Nanobody design against a Fretibacterium phage tail assembly protein

The starting design was a 120-residue nanobody (VHH) that could not be placed with confidence on its target, a phage tail assembly protein from Fretibacterium. All structures and outcomes here were computed, and none was measured.

Target sequence: MQIKLSHPVVSDGTELRVLNLRRPKVRDVLLAAKIGGTDEEKEIRVLANLCEVAPDVVEELDMADYKKLQDGYRSFFEEDGRA

Starting nanobody: QVQLQESGGGLVQAGGSLRLSCAASGSNISFYDFGWYRQAPGKEREQVAGITSGGITKYADSVKGRFTISRDNDTVYLQMNSLKPEDTAVYYCAATTLLELVLFGKYKYWGQGTQVTVSS

Backbone model:
């Protein structure tokens, strides 16, 4: 799933205008739960893993763009029958 | 991490309106998804509305077109119009993160509830 950033971020010296959010697996969710931390820290680590970026890249996102990641992630768990 | 307090409940005649408020305090509230739930006596709690951190809304079929969820910084609202006696219930504000929702299928944080009574 491609997420267009309204406010680009830098990752390893490269400006990112798009993040590619992959479908989560059970392993992705379990890994974040094992690490612990606040609700926010766990979610950031899951999203960073799914985008294949360091957690600090996600931490530097504009909140409007972070909310796009949340919506993308949420969409993977919605069933076809939702109205 | 998040504390929720509902207000705005009360007694109203059928066809009337009420606006519920949910004051949220604690962590960065803009990070969280919110929902309004209700529970009538002898019935299971049901979600009537939800709003994502990004502002995307959803509604139960029984309230579509009559109820509107919205959010403003640290407050979440439920505007209830064209109220019916079957809307009588205790209304709860709830909050969660995506990880908690995925792991447990439910909202993590809950308010104490506010009574809404709609007389015919």
């Amino acid at each position: 799933m491609q997420i267009k950033l309204s406010h680009p971020v830098v990752s390893d010296g490269t400006e990112l205008r798009v993040l590619n959010l992959r479908r989560p697996k059970v392993r992705d969710v379990l890994l974040a739960a094992k690490i612990g931390g606040t609700d926010e820290e766990k979610e950031i680590r899951v999203l960073a893993n799914l985008c294949e970026v360091a957690p600090d890249v996600v931490e530097e996102l504009d909140m409007a763009d972070y909310k796009k990641l949340q919506d993308g992630y949420r969409s993977f768990f919605e069933e076809d029958g939702r109205a | 991490q998040v504390q929720l307090q509902e207000s705005g409940g009360g007694l109203v005649q059928a066809g009337g309106s009420l606006r519920l408020s949910c004051a949220a305090s604690g962590s960065n509230i803009s990070f969280y998804d919110f929902g309004w739930y209700r529970q009538a006596p002898g019935k299971e709690r049901e979600q009537v509305a939800g709003i994502t951190s990004g502002g995307i809304t959803k509604y139960a079929d029984s309230v579509k077109g009559r109820f509107t969820i919205s959010r403003d910084n640290d407050t979440v609202y439920l505007q209830m119009n064209s109220l019916k006696p079957e809307d009588t219930a205790v209304y709860y504000c709830a909050a969660t993160t995506l990880l908690e929702l995925v792991l447990f299928g439910k909202y993590k944080y809950w308010g104490q509830g506010t009574q809404v009574t709609v007389s015919s």

Each step was made from the current lead, the best design up to that point, and compared with it. Numbering runs sequentially along each chain, without an antibody scheme, and residues belong to the nanobody unless marked as the target's.

Step 1. Val102 to Ile lengthened a CDR3 side chain whose contacts were unknown, given the uncertain starting pose. Predicted affinity increased, and the variant became the current lead. It now had a defined pose, with Ile102 against target Tyr73 and Phe77. The extra carbon probably helped it cover this aromatic patch.

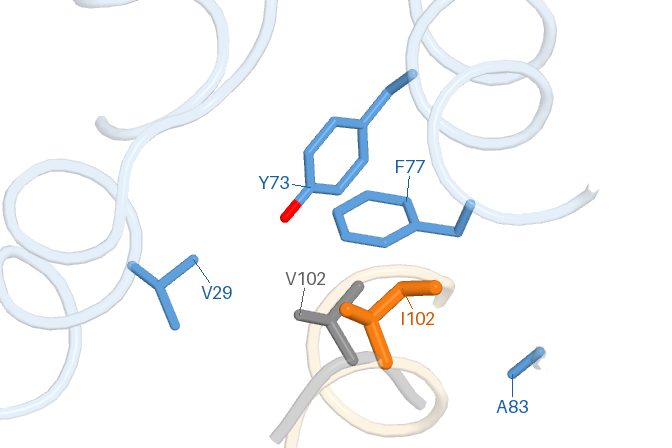
Val102 to Ile near target Val29, Tyr73 and Phe77, with the old side chain gray, the new one orange and target residues blue. Each close-up shows one of several predicted models, with close polar atoms joined by dashes; a bond that most other predictions lack is treated as absent in the text.

Step 2. Leu101 to Asp replaced a CDR3 residue that had no consistent contact with the target. The predicted effect was negative, and leucine stayed. The pose became uncertain. No direct contact explains this, although a charge in this hydrophobic stretch may have disturbed the loop.

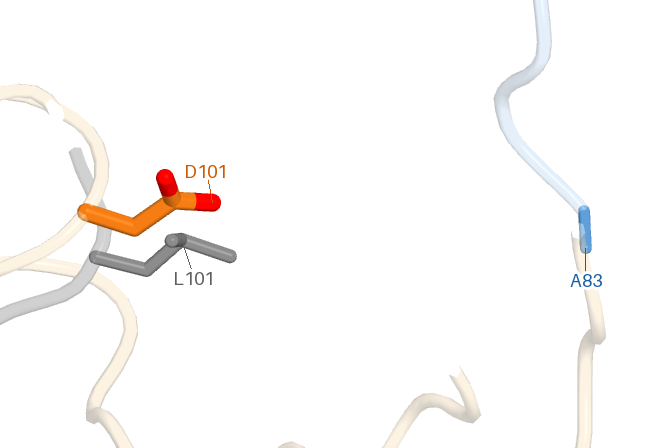
Leu101 to Asp, with target Ala83.

Step 3. Phe31 to Leu altered a CDR1 residue that lay against target Glu40, Ile44, Met63 and Tyr66 and made a backbone hydrogen bond to target Gln70. Predicted affinity was essentially unchanged, so the current lead stood. Leucine kept everything except the contact with target Ile44, suggesting that the aromatic ring was dispensable.

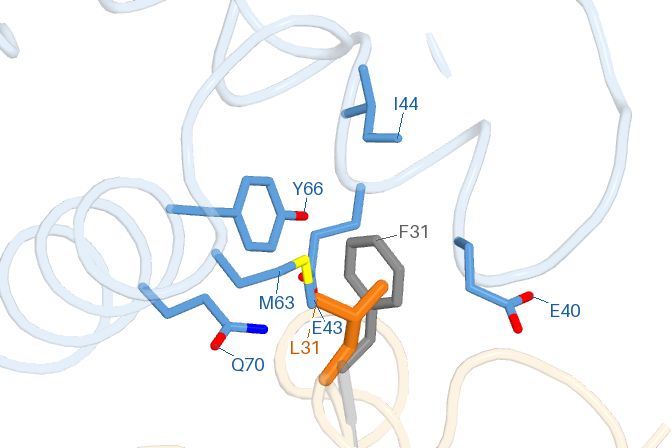
Phe31 to Leu, with target Glu40, Ile44, Met63, Tyr66 and Gln70.

Step 4. Leu98 to Ile and Leu103 to Phe came together in CDR3. Leu98 had rested on target Tyr73 and Arg74, with a backbone hydrogen bond to target Glu43, while Leu103 touched target Val29. Predicted affinity was lower, and both changes were dropped. No reliable pose remained. Branching nearer the backbone at 98 or added bulk at 103 could have spoiled the fit.

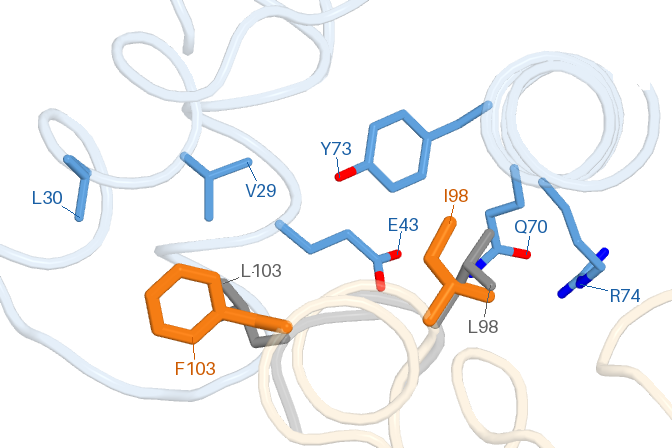
Leu98 to Ile and Leu103 to Phe, with target Val29, Glu43, Tyr73 and Arg74.

Step 5. Ile56 to Arg in CDR2 was paired with Phe104 to Ser in CDR3. Ile56 had only grazed target Asp71, and Phe104 had no lasting target contact. The predicted effect was positive, and both were carried forward. Arg56 formed a salt bridge with target Glu78, despite lying near the likewise positive target Arg74, while Ser104 found no steady partner. The salt bridge is a plausible cause, but neither change was tested alone.

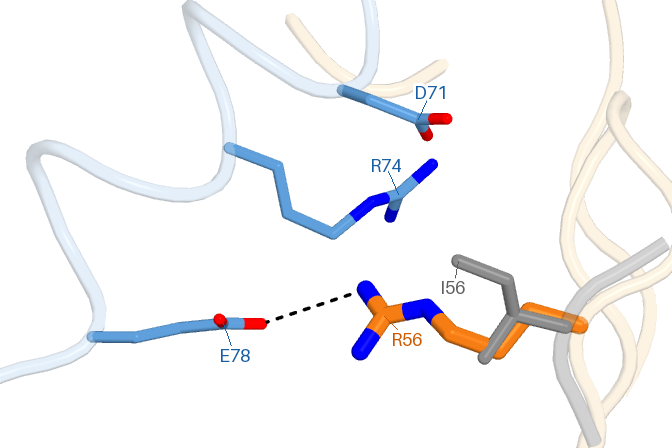
Ile56 to Arg, with target Asp71, Arg74 and Glu78.

Step 6. Tyr109 to His exchanged a CDR3 residue that hydrogen-bonded to target Asp39. Predicted affinity decreased, and tyrosine was retained. Histidine kept that bond, but Gln1 lost its contact with target Thr38 and its hydrogen bond to target Asp39, and Leu99 left target Tyr73. The smaller ring may have supported the surrounding interface less well.

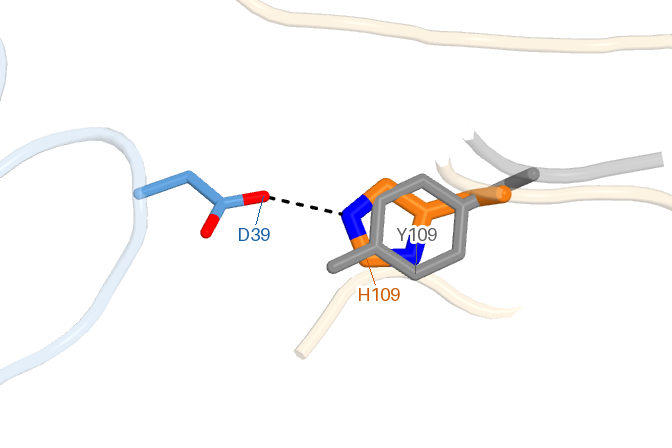
Tyr109 to His, with target Asp39.

Step 7. Phe31 to Ile revisited the ring that touched target Glu40, Ile44, Met63 and Tyr66. Predicted affinity was higher, and the change joined the current lead. Ile31 still met target Glu40 and Tyr66 and kept the backbone bond to target Gln70, while Gln1 lost its hydrogen bond to target Asp39. These reduced contacts do not explain the gain. Since leucine had been neutral, isoleucine's branching beside the backbone may have steadied CDR1.

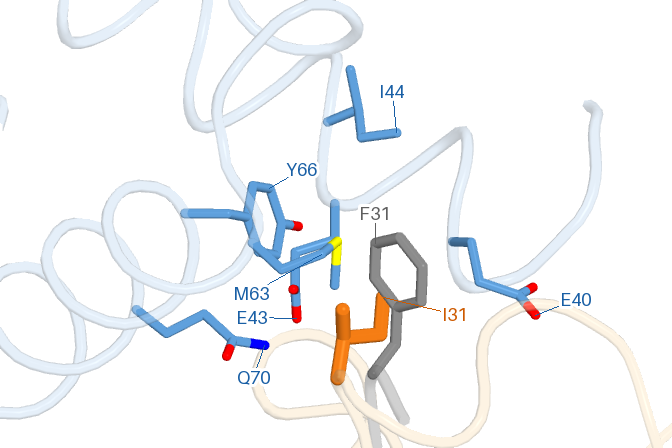
Phe31 to Ile, with target Glu40, Ile44, Met63, Tyr66 and Gln70.

Step 8. Thr96 to Val swapped a hydroxyl for a methyl at a CDR3 position with no regular target contact. Predicted affinity increased, and valine was kept. It did not engage the target either, so the benefit was presumably indirect, perhaps through better packing at the base of the loop.

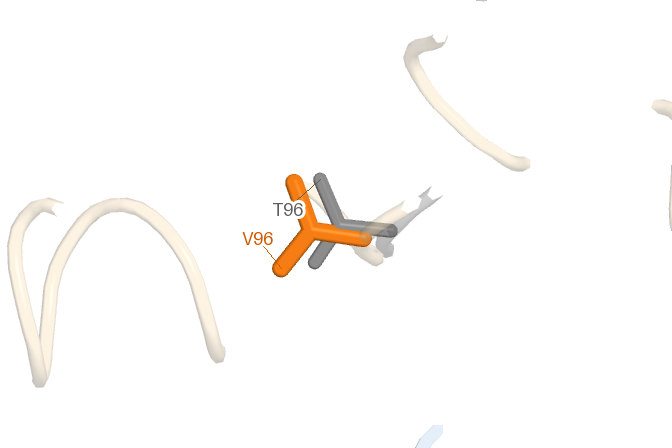
Thr96 to Val, with no target residue near enough to draw.

Step 9. Tyr109 to His was tried again on the updated lead, where tyrosine still hydrogen-bonded to target Asp39. The predicted effect was negative, and the change was discarded. This time histidine only brushed that aspartate. Both attempts suggested that tyrosine's longer reach suited the site.

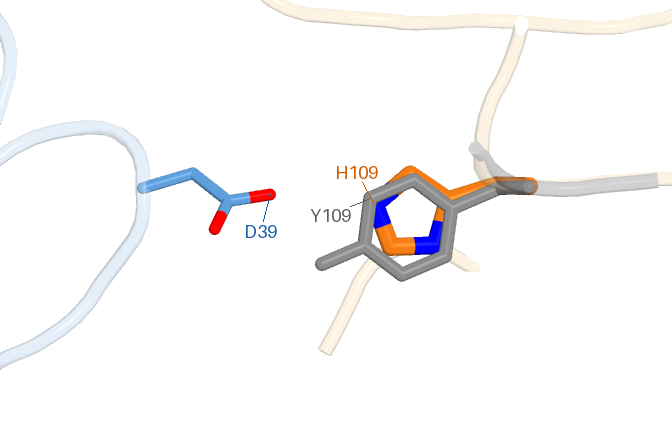
Tyr109 to His, shown beside target Asp39.

Step 10. Thr97 to Tyr enlarged a CDR3 residue that sat against target Asp39. Predicted affinity was far lower, and threonine remained. Tyr97 kept the contact, but Tyr32 moved its hydrogen bond and packing from target Glu40 to target Asp39, and Leu99 stopped packing against target Glu43. The large ring probably crowded its neighbours.

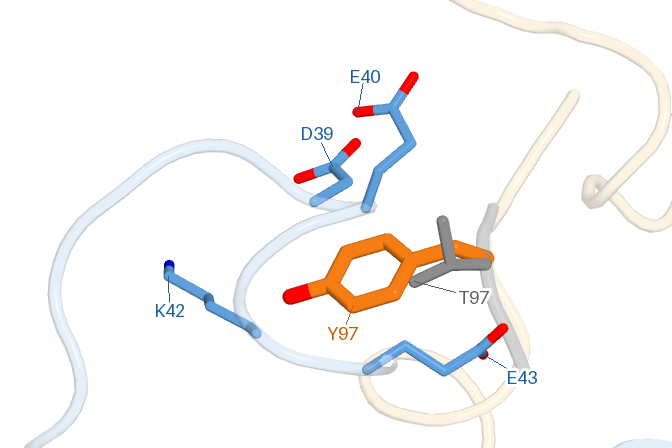
Thr97 to Tyr, with target Asp39, Glu40, Lys42 and Glu43.

Step 11. Leu99 to Phe accompanied Lys108 to Tyr in CDR3. Leu99 had nestled among target Lys42, Glu43, Val46 and Tyr73, and Lys108 had formed a salt bridge with target Asp39. Predicted affinity decreased sharply, and neither was kept. Phe99 retained the backbone bond to target Glu43 but traded target Tyr73 for target Val29, Ala32 and Ala33, while Leu103 lost target Val29. Tyr108 scarcely reached the aspartate. Crowding, the lost salt bridge or both could have been responsible.

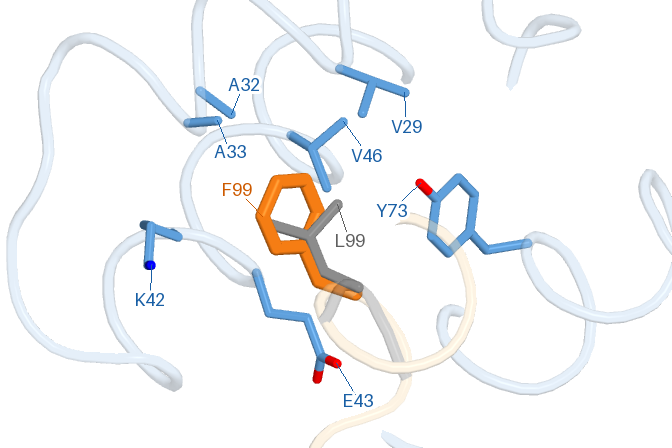
Leu99 to Phe, with target Val29, Ala32, Lys42, Glu43, Val46 and Tyr73.

Step 12. Glu100 to Asp was combined with Ile102 to Tyr. In CDR3, Glu100 had made a salt bridge with target Lys42 while touching the like-charged target Asp39, and Ile102 had covered target Tyr73 and Phe77. The predicted effect was strongly negative, leaving the current lead in place. Asp100 lost the bridge but stayed near the repelling charge, and Tyr102 held only target Phe77. The pose shifted, bringing Gln1, Asn28 and Ile31 new contacts around target Asp39 and Glu40, but Ile31 left target Tyr66 and Gln70, and Tyr32 lost its bond to target Glu40. Either the shorter acid or the bulkier ring might have driven this.

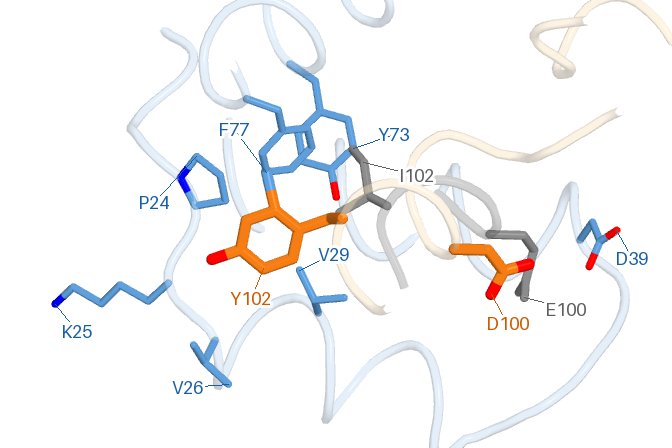
Glu100 to Asp and Ile102 to Tyr, with target Val29, Asp39, Tyr73 and Phe77.

Step 13. Tyr32 to Arg and Asp33 to Trp replaced adjacent CDR1 residues. Tyr32 had leaned on and hydrogen-bonded to target Glu40, and Asp33 had made a salt bridge with target Arg74. Predicted affinity was much lower, and the pair was rejected. The nanobody could no longer be placed reliably, possibly because one or both of these polar anchors had oriented it.

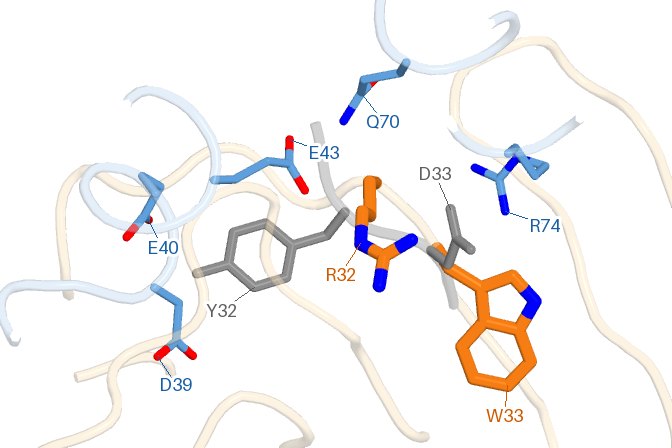
Tyr32 to Arg and Asp33 to Trp, laid onto the earlier design's pose, with target Glu40, Gln70 and Arg74.

Step 14. Ile31 to Ser came with Thr52 to Gly in CDR2. Ile31 had packed against target Glu40 and Tyr66, and Thr52 against target Arg74. There was a large decrease in predicted affinity, so neither advanced. The pose was unresolved. Both changes removed packing surface, and glycine may also have loosened CDR2.

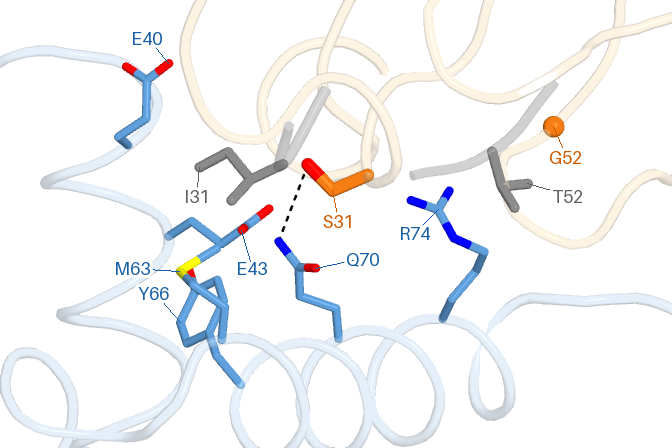
Ile31 to Ser and Thr52 to Gly, with target Glu40, Tyr66, Gln70 and Arg74.

Step 15. Leu99 to Asp and Tyr109 to Lys introduced charges into CDR3. Leu99 had contacted target Lys42, Glu43, Val46 and Tyr73, and Tyr109 had bonded to target Asp39. Predicted affinity decreased greatly, and both were set aside. No dependable pose emerged. Burying an acid beside target Glu43 would probably be costly, though the lysine's share could not be separated.

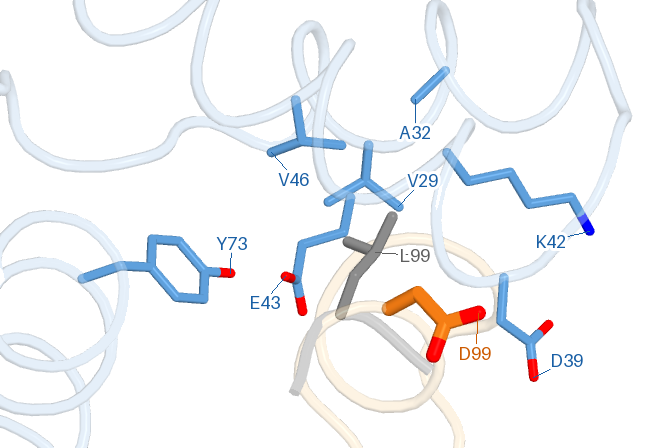
Leu99 to Asp, with target Lys42, Glu43, Val46 and Tyr73.

Step 16. Phe34 to Val in CDR1 was made alongside Glu100 to Gln. Phe34 had no persistent target contact, while Glu100 paired with target Lys42 and lay against target Asp39. Predicted affinity was higher, and both were adopted. Gln100 still touched the aspartate, without the repulsion or the salt bridge, and Val34 made no steady contact. Ser30 gained a backbone hydrogen bond to target Lys67, and Leu99 lost target Tyr73. Relief of repulsion may have outweighed the lost bridge, but Val34 could also have helped by repositioning CDR1.

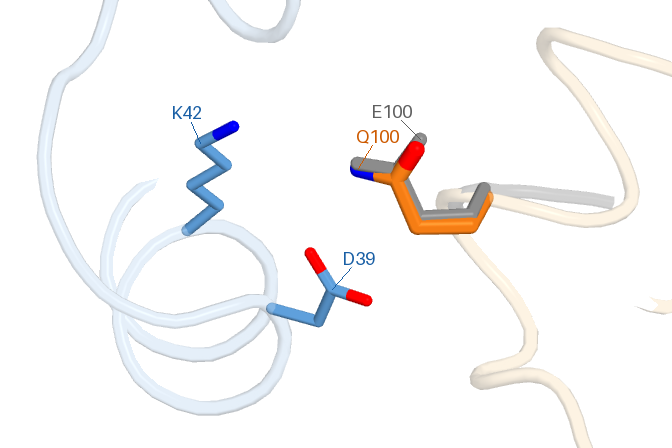
Glu100 to Gln, with target Asp39 and Lys42.

The design from step 16 was the best overall, with a confidently modelled interface and far higher predicted affinity than the start. It carried Phe31 to Ile, Phe34 to Val, Ile56 to Arg, Thr96 to Val, Glu100 to Gln, Val102 to Ile and Phe104 to Ser.

Final nanobody: QVQLQESGGGLVQAGGSLRLSCAASGSNISIYDVGWYRQAPGKEREQVAGITSGGRTKYADSVKGRFTISRDNDTVYLQMNSLKPEDTAVYYCAAVTLLQLILSGKYKYWGQGTQVTVSS

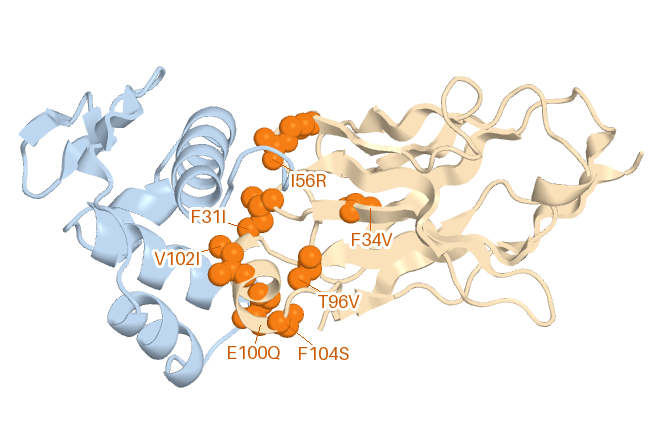
The final complex, with the target pale blue, the nanobody pale orange and side chains that differ from the start as orange spheres.

On this mostly helical site, the predictions favored medium-sized aliphatic side chains: Leu98 against target Gln70, Tyr73 and Arg74; Leu99 among target Ala32, Lys42, Glu43 and Val46; Ile102 on target Tyr73 and Phe77; and Ile31 on target Glu40 and Tyr66. Backbone hydrogen bonds to target Glu43, Lys67 and Gln70 accompanied this packing, and valine was preferred at the noncontacting position 96.

The favored polar contacts paired Tyr32 with target Glu40, Asp33 with target Arg74, Ser53 with target Gln70 and Arg56 with target Glu78. Around target Asp39, the best arrangement had a small Thr97, a neutral Gln100, a positive Lys108 and a hydrogen-bonding Tyr109.

The predictions argued directly against tyrosine at 97, aspartate at 101 and histidine at 109. Less certainly, because the changes came in pairs, they disfavored aromatic rings at 99, 102 and 103, acids at 99 and 100, trimming 31 and 52 to serine and glycine, and replacing Tyr32, Asp33, Leu98 or Lys108.